Designing a minibinder against a YdhG-like protein

The starting design is a 94-residue helical minibinder, and its target is a YdhG-like domain-containing protein from Eremococcus coleocola.

Target sequence: MRRGARDLINKYIADQKPEHQEALEQVRQAIEAGLPQFTTTLAYQMPTYRDRKNLIHFSAQSKHIGIYPAAAAIEYFKDQLQDYALSKGTIKIPYDQLVPRHLLTQIAAWTYDHNQ

Starting design: DNFSPAETAARRADIRRRVDELRPKVEEARAAMVSDPEPVLLIVKYLRKTADQLEAALDQGSPESVLDREDDIEDADQALVDLREFIAEDAANQ

This is the structural model for those sequences.
Amino acid sequence: MRRGARDLINKYIADQKPEHQEALEQVRQAIEAGLPQFTTTLAYQMPTYRDRKNLIHFSAQSKHIGIYPAAAAIEYFKDQLQDYALSKGTIKIPYDQLVPRHLLTQIAAWTYDHNQ
Amino acid sequence: DNFSPAETAARRADIRRRVDELRPKVEEARAAMVSDPEPVLLIVKYLRKTADQLEAALDQGSPESVLDREDDIEDADQALVDLREFIAEDAANQ
Repeated sequence: MRRGARDLINKYIADQKPEHQEALEQVRQAIEAGLPQFTTTLAYQMPTYRDRKNLIHFSAQSKHIGIYPAAAAIEYFKDQLQDYALSKGTIKIPYDQLVPRHLLTQIAAWTYDHNQ
Repeated sequence: DNFSPAETAARRADIRRRVDELRPKVEEARAAMVSDPEPVLLIVKYLRKTADQLEAALDQGSPESVLDREDDIEDADQALVDLREFIAEDAANQ
């Protein structure tokens, strides 16, 4: 069950450009570290974390990783996200920048607590 | 093998109807947005691709191409619900 869903995300990441795969894996690990419980799927052909409903997605774009928590989470953490391009519902992490792993874990945990 | 010609014809008609209903809902939803959040654009792209694939299945003419599509349709229906929720959240912040 969880192993099957991990296989889907493993394949998703493995299908991306080799030079992008480490950053994607870091994003995956950071999000999962913040979620007390979840299932995974590929909604809209992108990795999606669920607990009763969709909580967080991420996607590999050509120049960045898109991370899509609740818009309220982005607003709550906006002062800590100043170095990243933001739009409503979107955090963009260029592949040539460090993944803010601890911050993403906090964002995932906040999204879980406030998007039920 | 698994379905009569009448069942196959009914399935094809249902897929045609579902695509005809889906496309304008996707475009109406997209046109209603005042901003272009990346996840919304990705859902629209997914829904357009799904509609295209369903039409391609109809054009193939084989029973097999249309009999195994209920999961695709269910996923598209859910994606449209999700798209509308994103749009409602966007409108609430305008």

The binder sits on the target through helices 2 and 3. From helix 2, Glu38, Pro39 and Leu42 gather around target Tyr68, on a strand, while Ile43 and Tyr46 meet target Tyr44, in a loop. From helix 3, Ala79 and Asp82 also meet Tyr44, and Asp90 and Asn93 reach target Lys88.

All structures and binding changes here are computed, not measured in the lab. Each variant is compared with the parent sequence, the best design up to that point.

Variant 1. A79T+D82E changes two helix 3 residues that rest against target Tyr44, with Asp82 also hydrogen-bonding to it. In this model, the pair appears to leave the binder far worse at binding, and it is dropped. No reliable complex emerges. Both side chains grow and may crowd the tyrosine, but their effects cannot be separated.

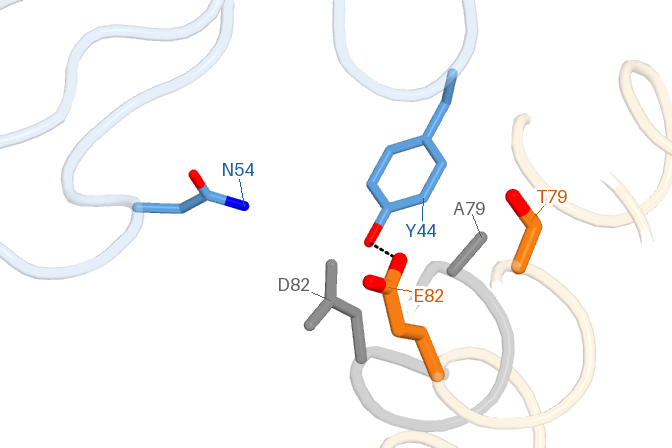
A79T+D82E near target Tyr44 and Asn54, with old side chains gray, new ones orange and target residues blue. Throughout, dashed lines are the polar contacts of just the one model drawn; the text follows the consensus of the predictions, so the two can differ.

Variant 2. E38F+D82F replaces Asp82 along with Glu38, which hydrogen-bonds to target His64 and Tyr68 and touches Gln61 and Thr90. For the binder in complex with the target, this is a predicted affinity-reducing change, so the parent sequence stays. The binder docks differently, with Phe38 against target Gln45 and Phe82 against Tyr44, Met46, His57 and Tyr68. The new ring contacts apparently fail to make up for the lost hydrogen bonds.

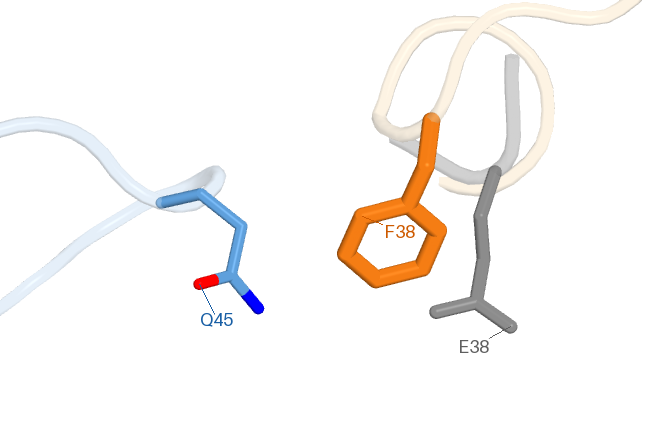
E38F with target Gln45, the old binder laid onto the new pose.

Variant 3. K49R alters a helix 2 lysine that only grazes target Gln45. Think of it as a neutral edit for predicted binding, which is not carried forward. Arg49 gains a hydrogen bond to Gln45, but at the interface's edge such a bond may be worth little more than one to water.

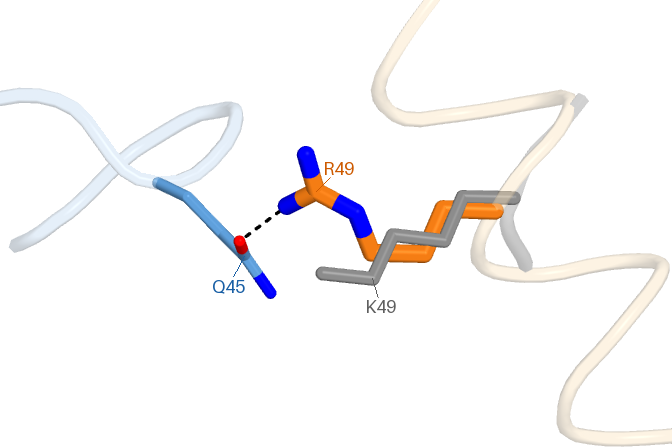
K49R beside target Gln45.

Variant 4. Y46L+N93Y changes Tyr46, which lies against target Tyr44 and Gln45, and Asn93, which touches target Lys88. With both in place, the binder is predicted to fall far short of the parent sequence, which stays. The complex cannot be modelled with confidence. Leucine may cover the target loop less well than a broad ring, though Tyr93 could also be responsible.

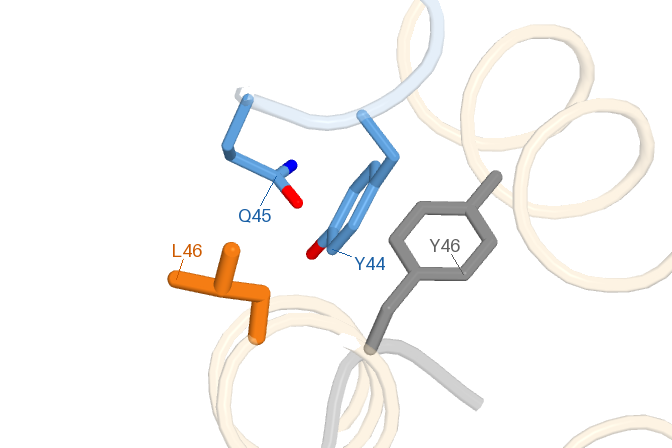
Y46L near target Tyr44 and Gln45.

Variant 5. E38V+K49T replaces the hydrogen-bonding Glu38 and the peripheral Lys49. In this model, the binder appears far worse at binding, and the pair is discarded. No dependable placement is found. Valine cannot hydrogen-bond to target His64 or Tyr68 through its side chain, and both new residues are beta-branched, which helices generally disfavor.

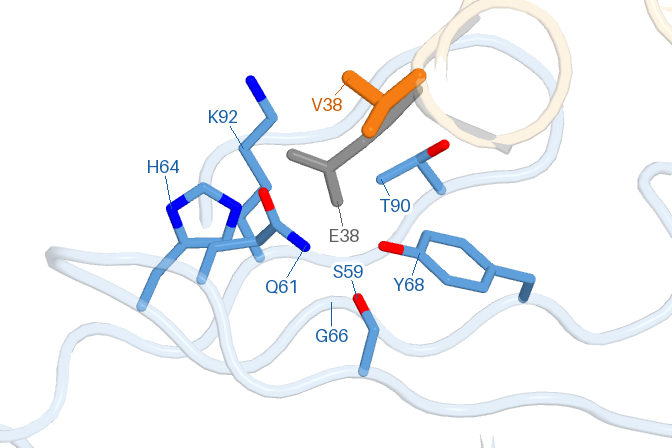
E38V near target His64, Tyr68 and Thr90, the variant laid onto the earlier design's pose.

Variant 6. D82N+D90E alters the Asp82 that bonds to target Tyr44 and the Asp90 that makes a salt bridge and a backbone hydrogen bond with target Lys88. For the complex, this is a strongly affinity-reducing change in the prediction, and it is not kept. The docking becomes uncertain. Although both mutations are conservative, losing charge at 82 or adding length at 90 might disturb these polar contacts.

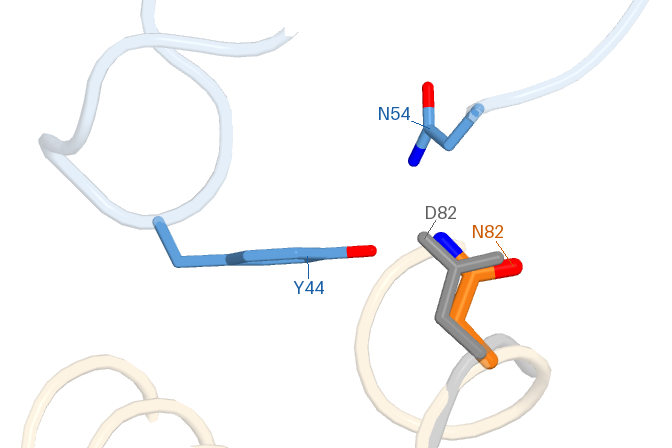
D82N near target Tyr44 and Asn54, the variant laid onto the earlier design's pose.

Variant 7. R12K+P37S changes Arg12 in helix 1, which has no steady target contact, and Pro37 in the loop before helix 2, which brushes target Lys88. Think of the pair as a predicted upgrade to binding, and as the new parent sequence. Lys12 remains out of contact, Ser37 still brushes Lys88, and Glu38 loses touch with target Gln61. These contacts do not explain the gain.

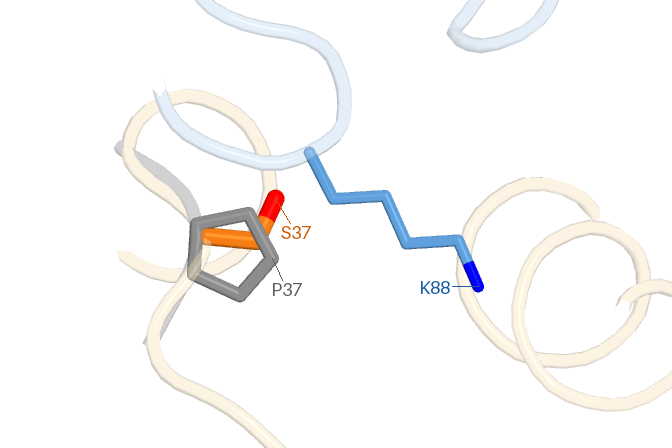
P37S beside target Lys88.

Variant 8. D36M+L42K changes Asp36, a loop residue without lasting target contact, and Leu42, which now nestles against target Met46, Gln61 and Tyr68. With these in place, the binder is expected to underperform the parent sequence badly, so they are dropped. There is no trustworthy complex to inspect. Lysine probably brings an unwelcome charge to a largely nonpolar patch, although Met36 may contribute.

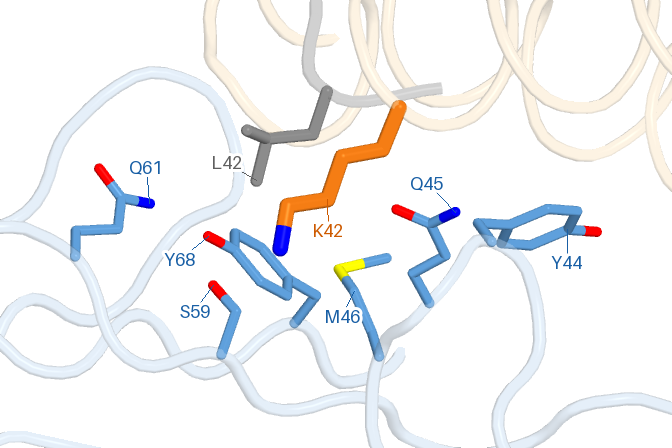
L42K near target Met46, Gln61 and Tyr68.

Variant 9. E38G removes the side chain that bonds to target His64 and Tyr68 and leans on Thr90. In this model, it appears to leave the binder far worse at binding, and Glu38 is retained. The binder finds no convincing position. This single mutation shows that position 38 matters, probably through its hydrogen bonds, though glycine can also loosen a helix.

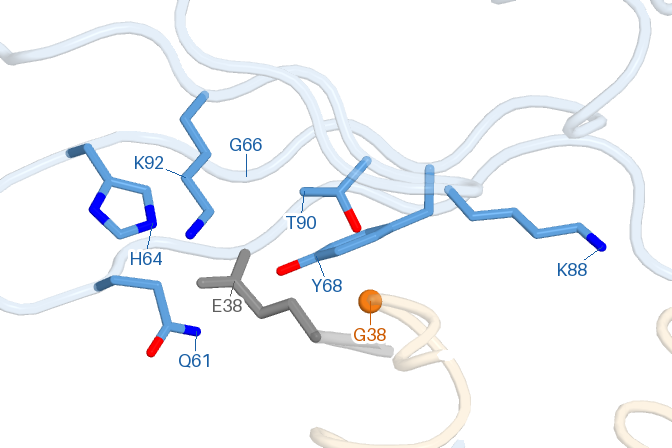
E38G near target His64, Tyr68 and Thr90.

Variant 10. E38N+L42Q puts amides in place of Glu38 and Leu42, which both touch target Tyr68. For the complex, this is predicted to be a sharply affinity-reducing change, and the parent sequence stands. The binding mode is unresolved. Asparagine is shorter than glutamate and uncharged, while glutamine is more polar than leucine, so either could weaken the fit.

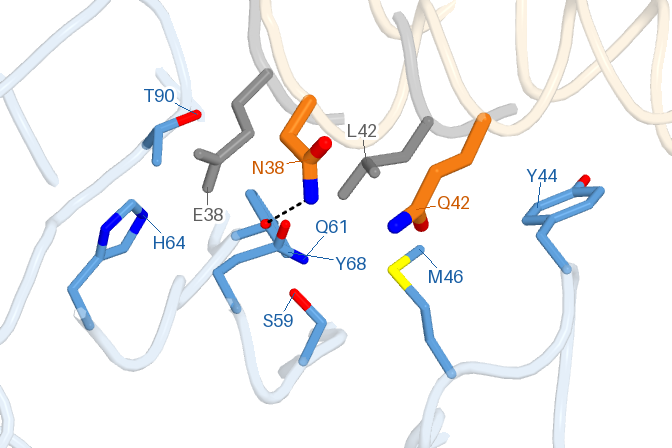
E38N+L42Q near target Met46, Gln61, His64 and Tyr68.

Variant 11. P39E+D82A replaces Pro39, which rests on target Tyr68, and Asp82, the partner of target Tyr44. Think of this as a large predicted downgrade to binding, which is left behind. No reliable arrangement emerges. Alanine gives up a hydrogen bond and glutamate puts charge beside an aromatic ring, either of which could be costly.

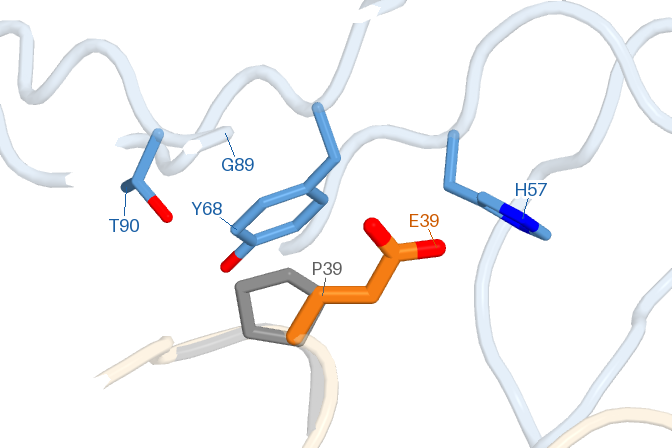
P39E near target His57, Tyr68 and Thr90.

Variant 12. K49Q removes the charge from the lysine that skims target Gln45. With it in place, the binder appears to match the parent sequence in predicted binding, and Lys49 stays. Gln49 makes the same glancing contact. Together with K49R, this suggests that the position accepts long polar side chains, charged or not.

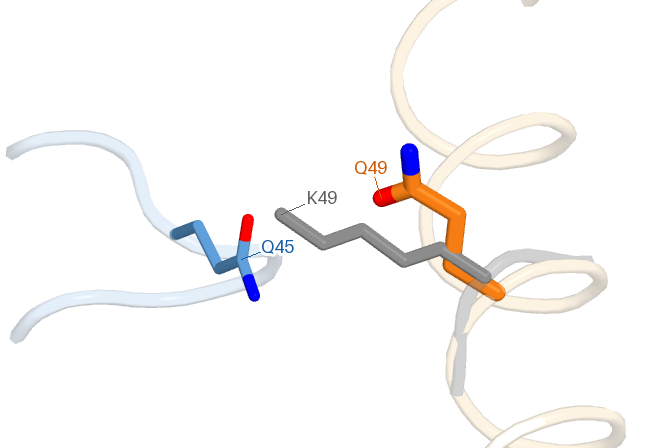
K49Q beside target Gln45.

Variant 13. L42K+N93D changes Leu42, set against target Met46, Gln61 and Tyr68, and Asn93, now only lightly touching target Lys88. In this model, the pair appears to leave the binder far worse at binding, and it is set aside. The complex is too uncertain to read. L42K has now fared badly with different partners, which implicates the lysine without isolating it.

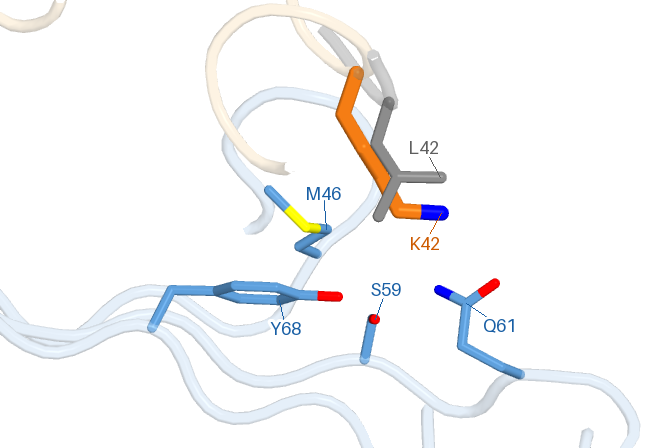
L42K near target Met46, Ser59, Gln61 and Tyr68.

Variant 14. E38Q+K49Y swaps Glu38, bonded to target His64 and Tyr68, for its amide, and Lys49, near target Gln45, for an aromatic residue. For the complex, the computed change is strongly affinity-reducing, so neither is kept. No credible docking results. Glutamine preserves length, hinting that the carboxylate itself matters, but Tyr49 is not tested alone.

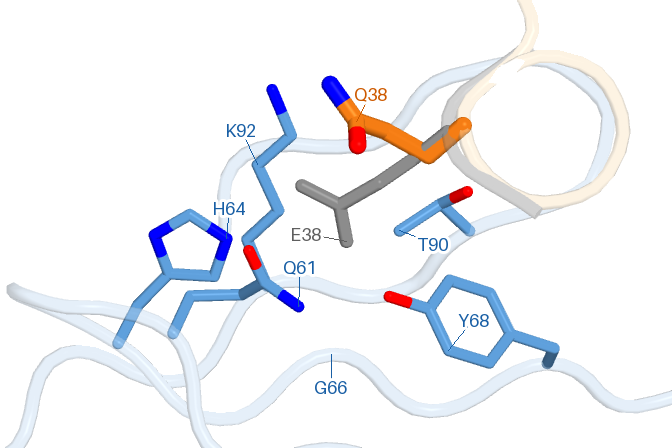
E38Q near target His64, Tyr68 and Lys92.

Variant 15. V40M+E74D changes Val40 in helix 2 and Glu74 in helix 3, neither in steady contact with the target. Think of the pair as an upgrade to modelled binding, and it becomes the parent sequence. Neither new residue engages the target, but Asp90 regains the salt bridge to target Lys88 seen in the starting design. A subtle adjustment of the helices could be responsible, though the contacts do not show how.

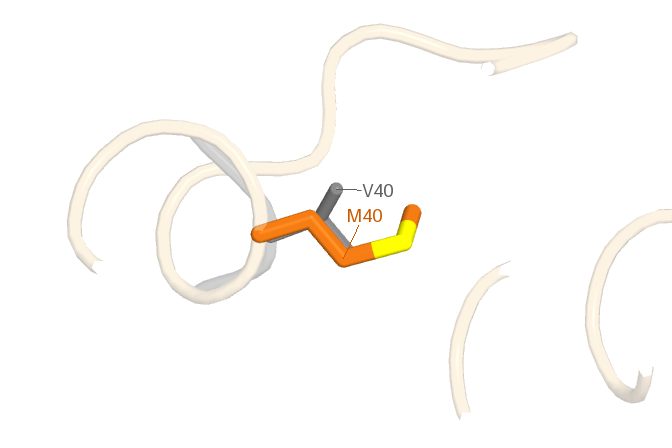
V40M, with no target residue close enough to be drawn.

Variant 16. P39Y+A79W puts large rings in place of Pro39, against target Tyr68, and Ala79, against target Tyr44. With both in place, the binder is predicted to underperform the parent sequence, which is retained. Tyr39 reaches target Tyr44, Met46, His57 and Tyr68 and hydrogen-bonds to His57, while Trp79 meets Tyr44 and Gln45. The added contacts do not explain the loss, though tryptophan's bulk or a buried tyrosine hydroxyl might.

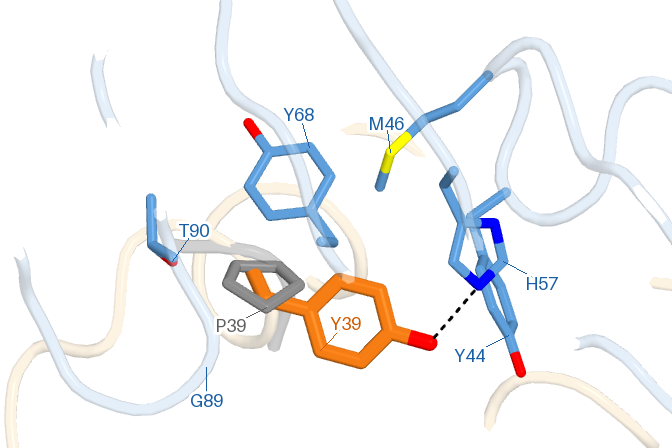
P39Y among target Tyr44, Met46, His57 and Tyr68.

Variant 17. P39F replaces only Pro39, whose target contact is Tyr68. In this model, it appears to leave the binder better at binding, and it is carried forward. Phe39 lies against target Tyr44, Met46, His57 and Tyr68, probably filling a largely nonpolar hollow that proline cannot. Since Tyr39 reaches the same residues, the previous loss likely reflects its hydroxyl, Trp79 or both.

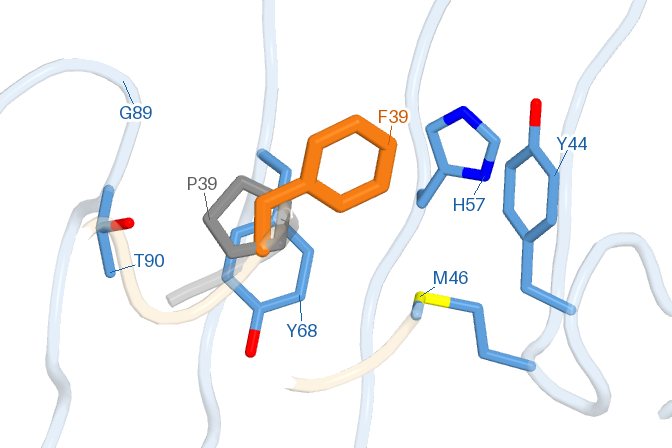
P39F among target Tyr44, Met46, His57 and Tyr68.

The best design carries R12K+P37S+P39F+V40M+E74D. It is predicted to bind far better than the starting design, with a confidently modelled interface.

Final design: DNFSPAETAARKADIRRRVDELRPKVEEARAAMVSDSEFMLLIVKYLRKTADQLEAALDQGSPESVLDREDDIDDADQALVDLREFIAEDAANQ

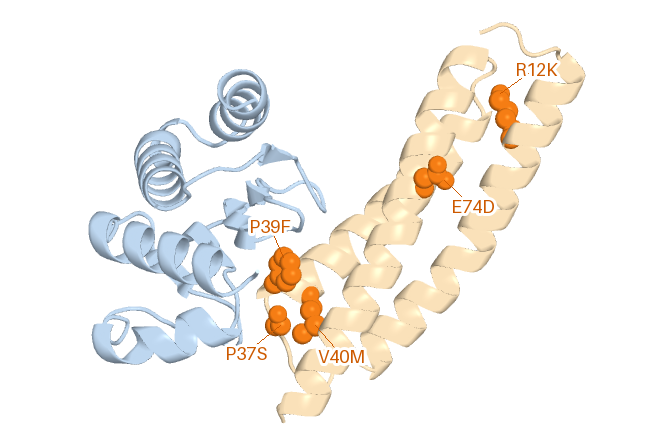
The final complex, target pale blue and binder pale orange, with side chains that differ from the start as orange spheres.

For this target, the predictions favor phenylalanine at binder position 39 and leucine at 42, covering the surface around target Met46 and Tyr68, with glutamate at 38 bonding to target His64 and Tyr68. Around target Tyr44, they favor keeping nonpolar Ile43, aromatic Tyr46, small Ala79 and hydrogen-bonding Asp82, while Asp90 and Asn93 meet target Lys88. Position 49 tolerates lysine, arginine or glutamine. The predictions argue against replacing Glu38 or Asp82, putting polar side chains at 42, or enlarging 79, although apart from E38G that evidence comes from paired mutations.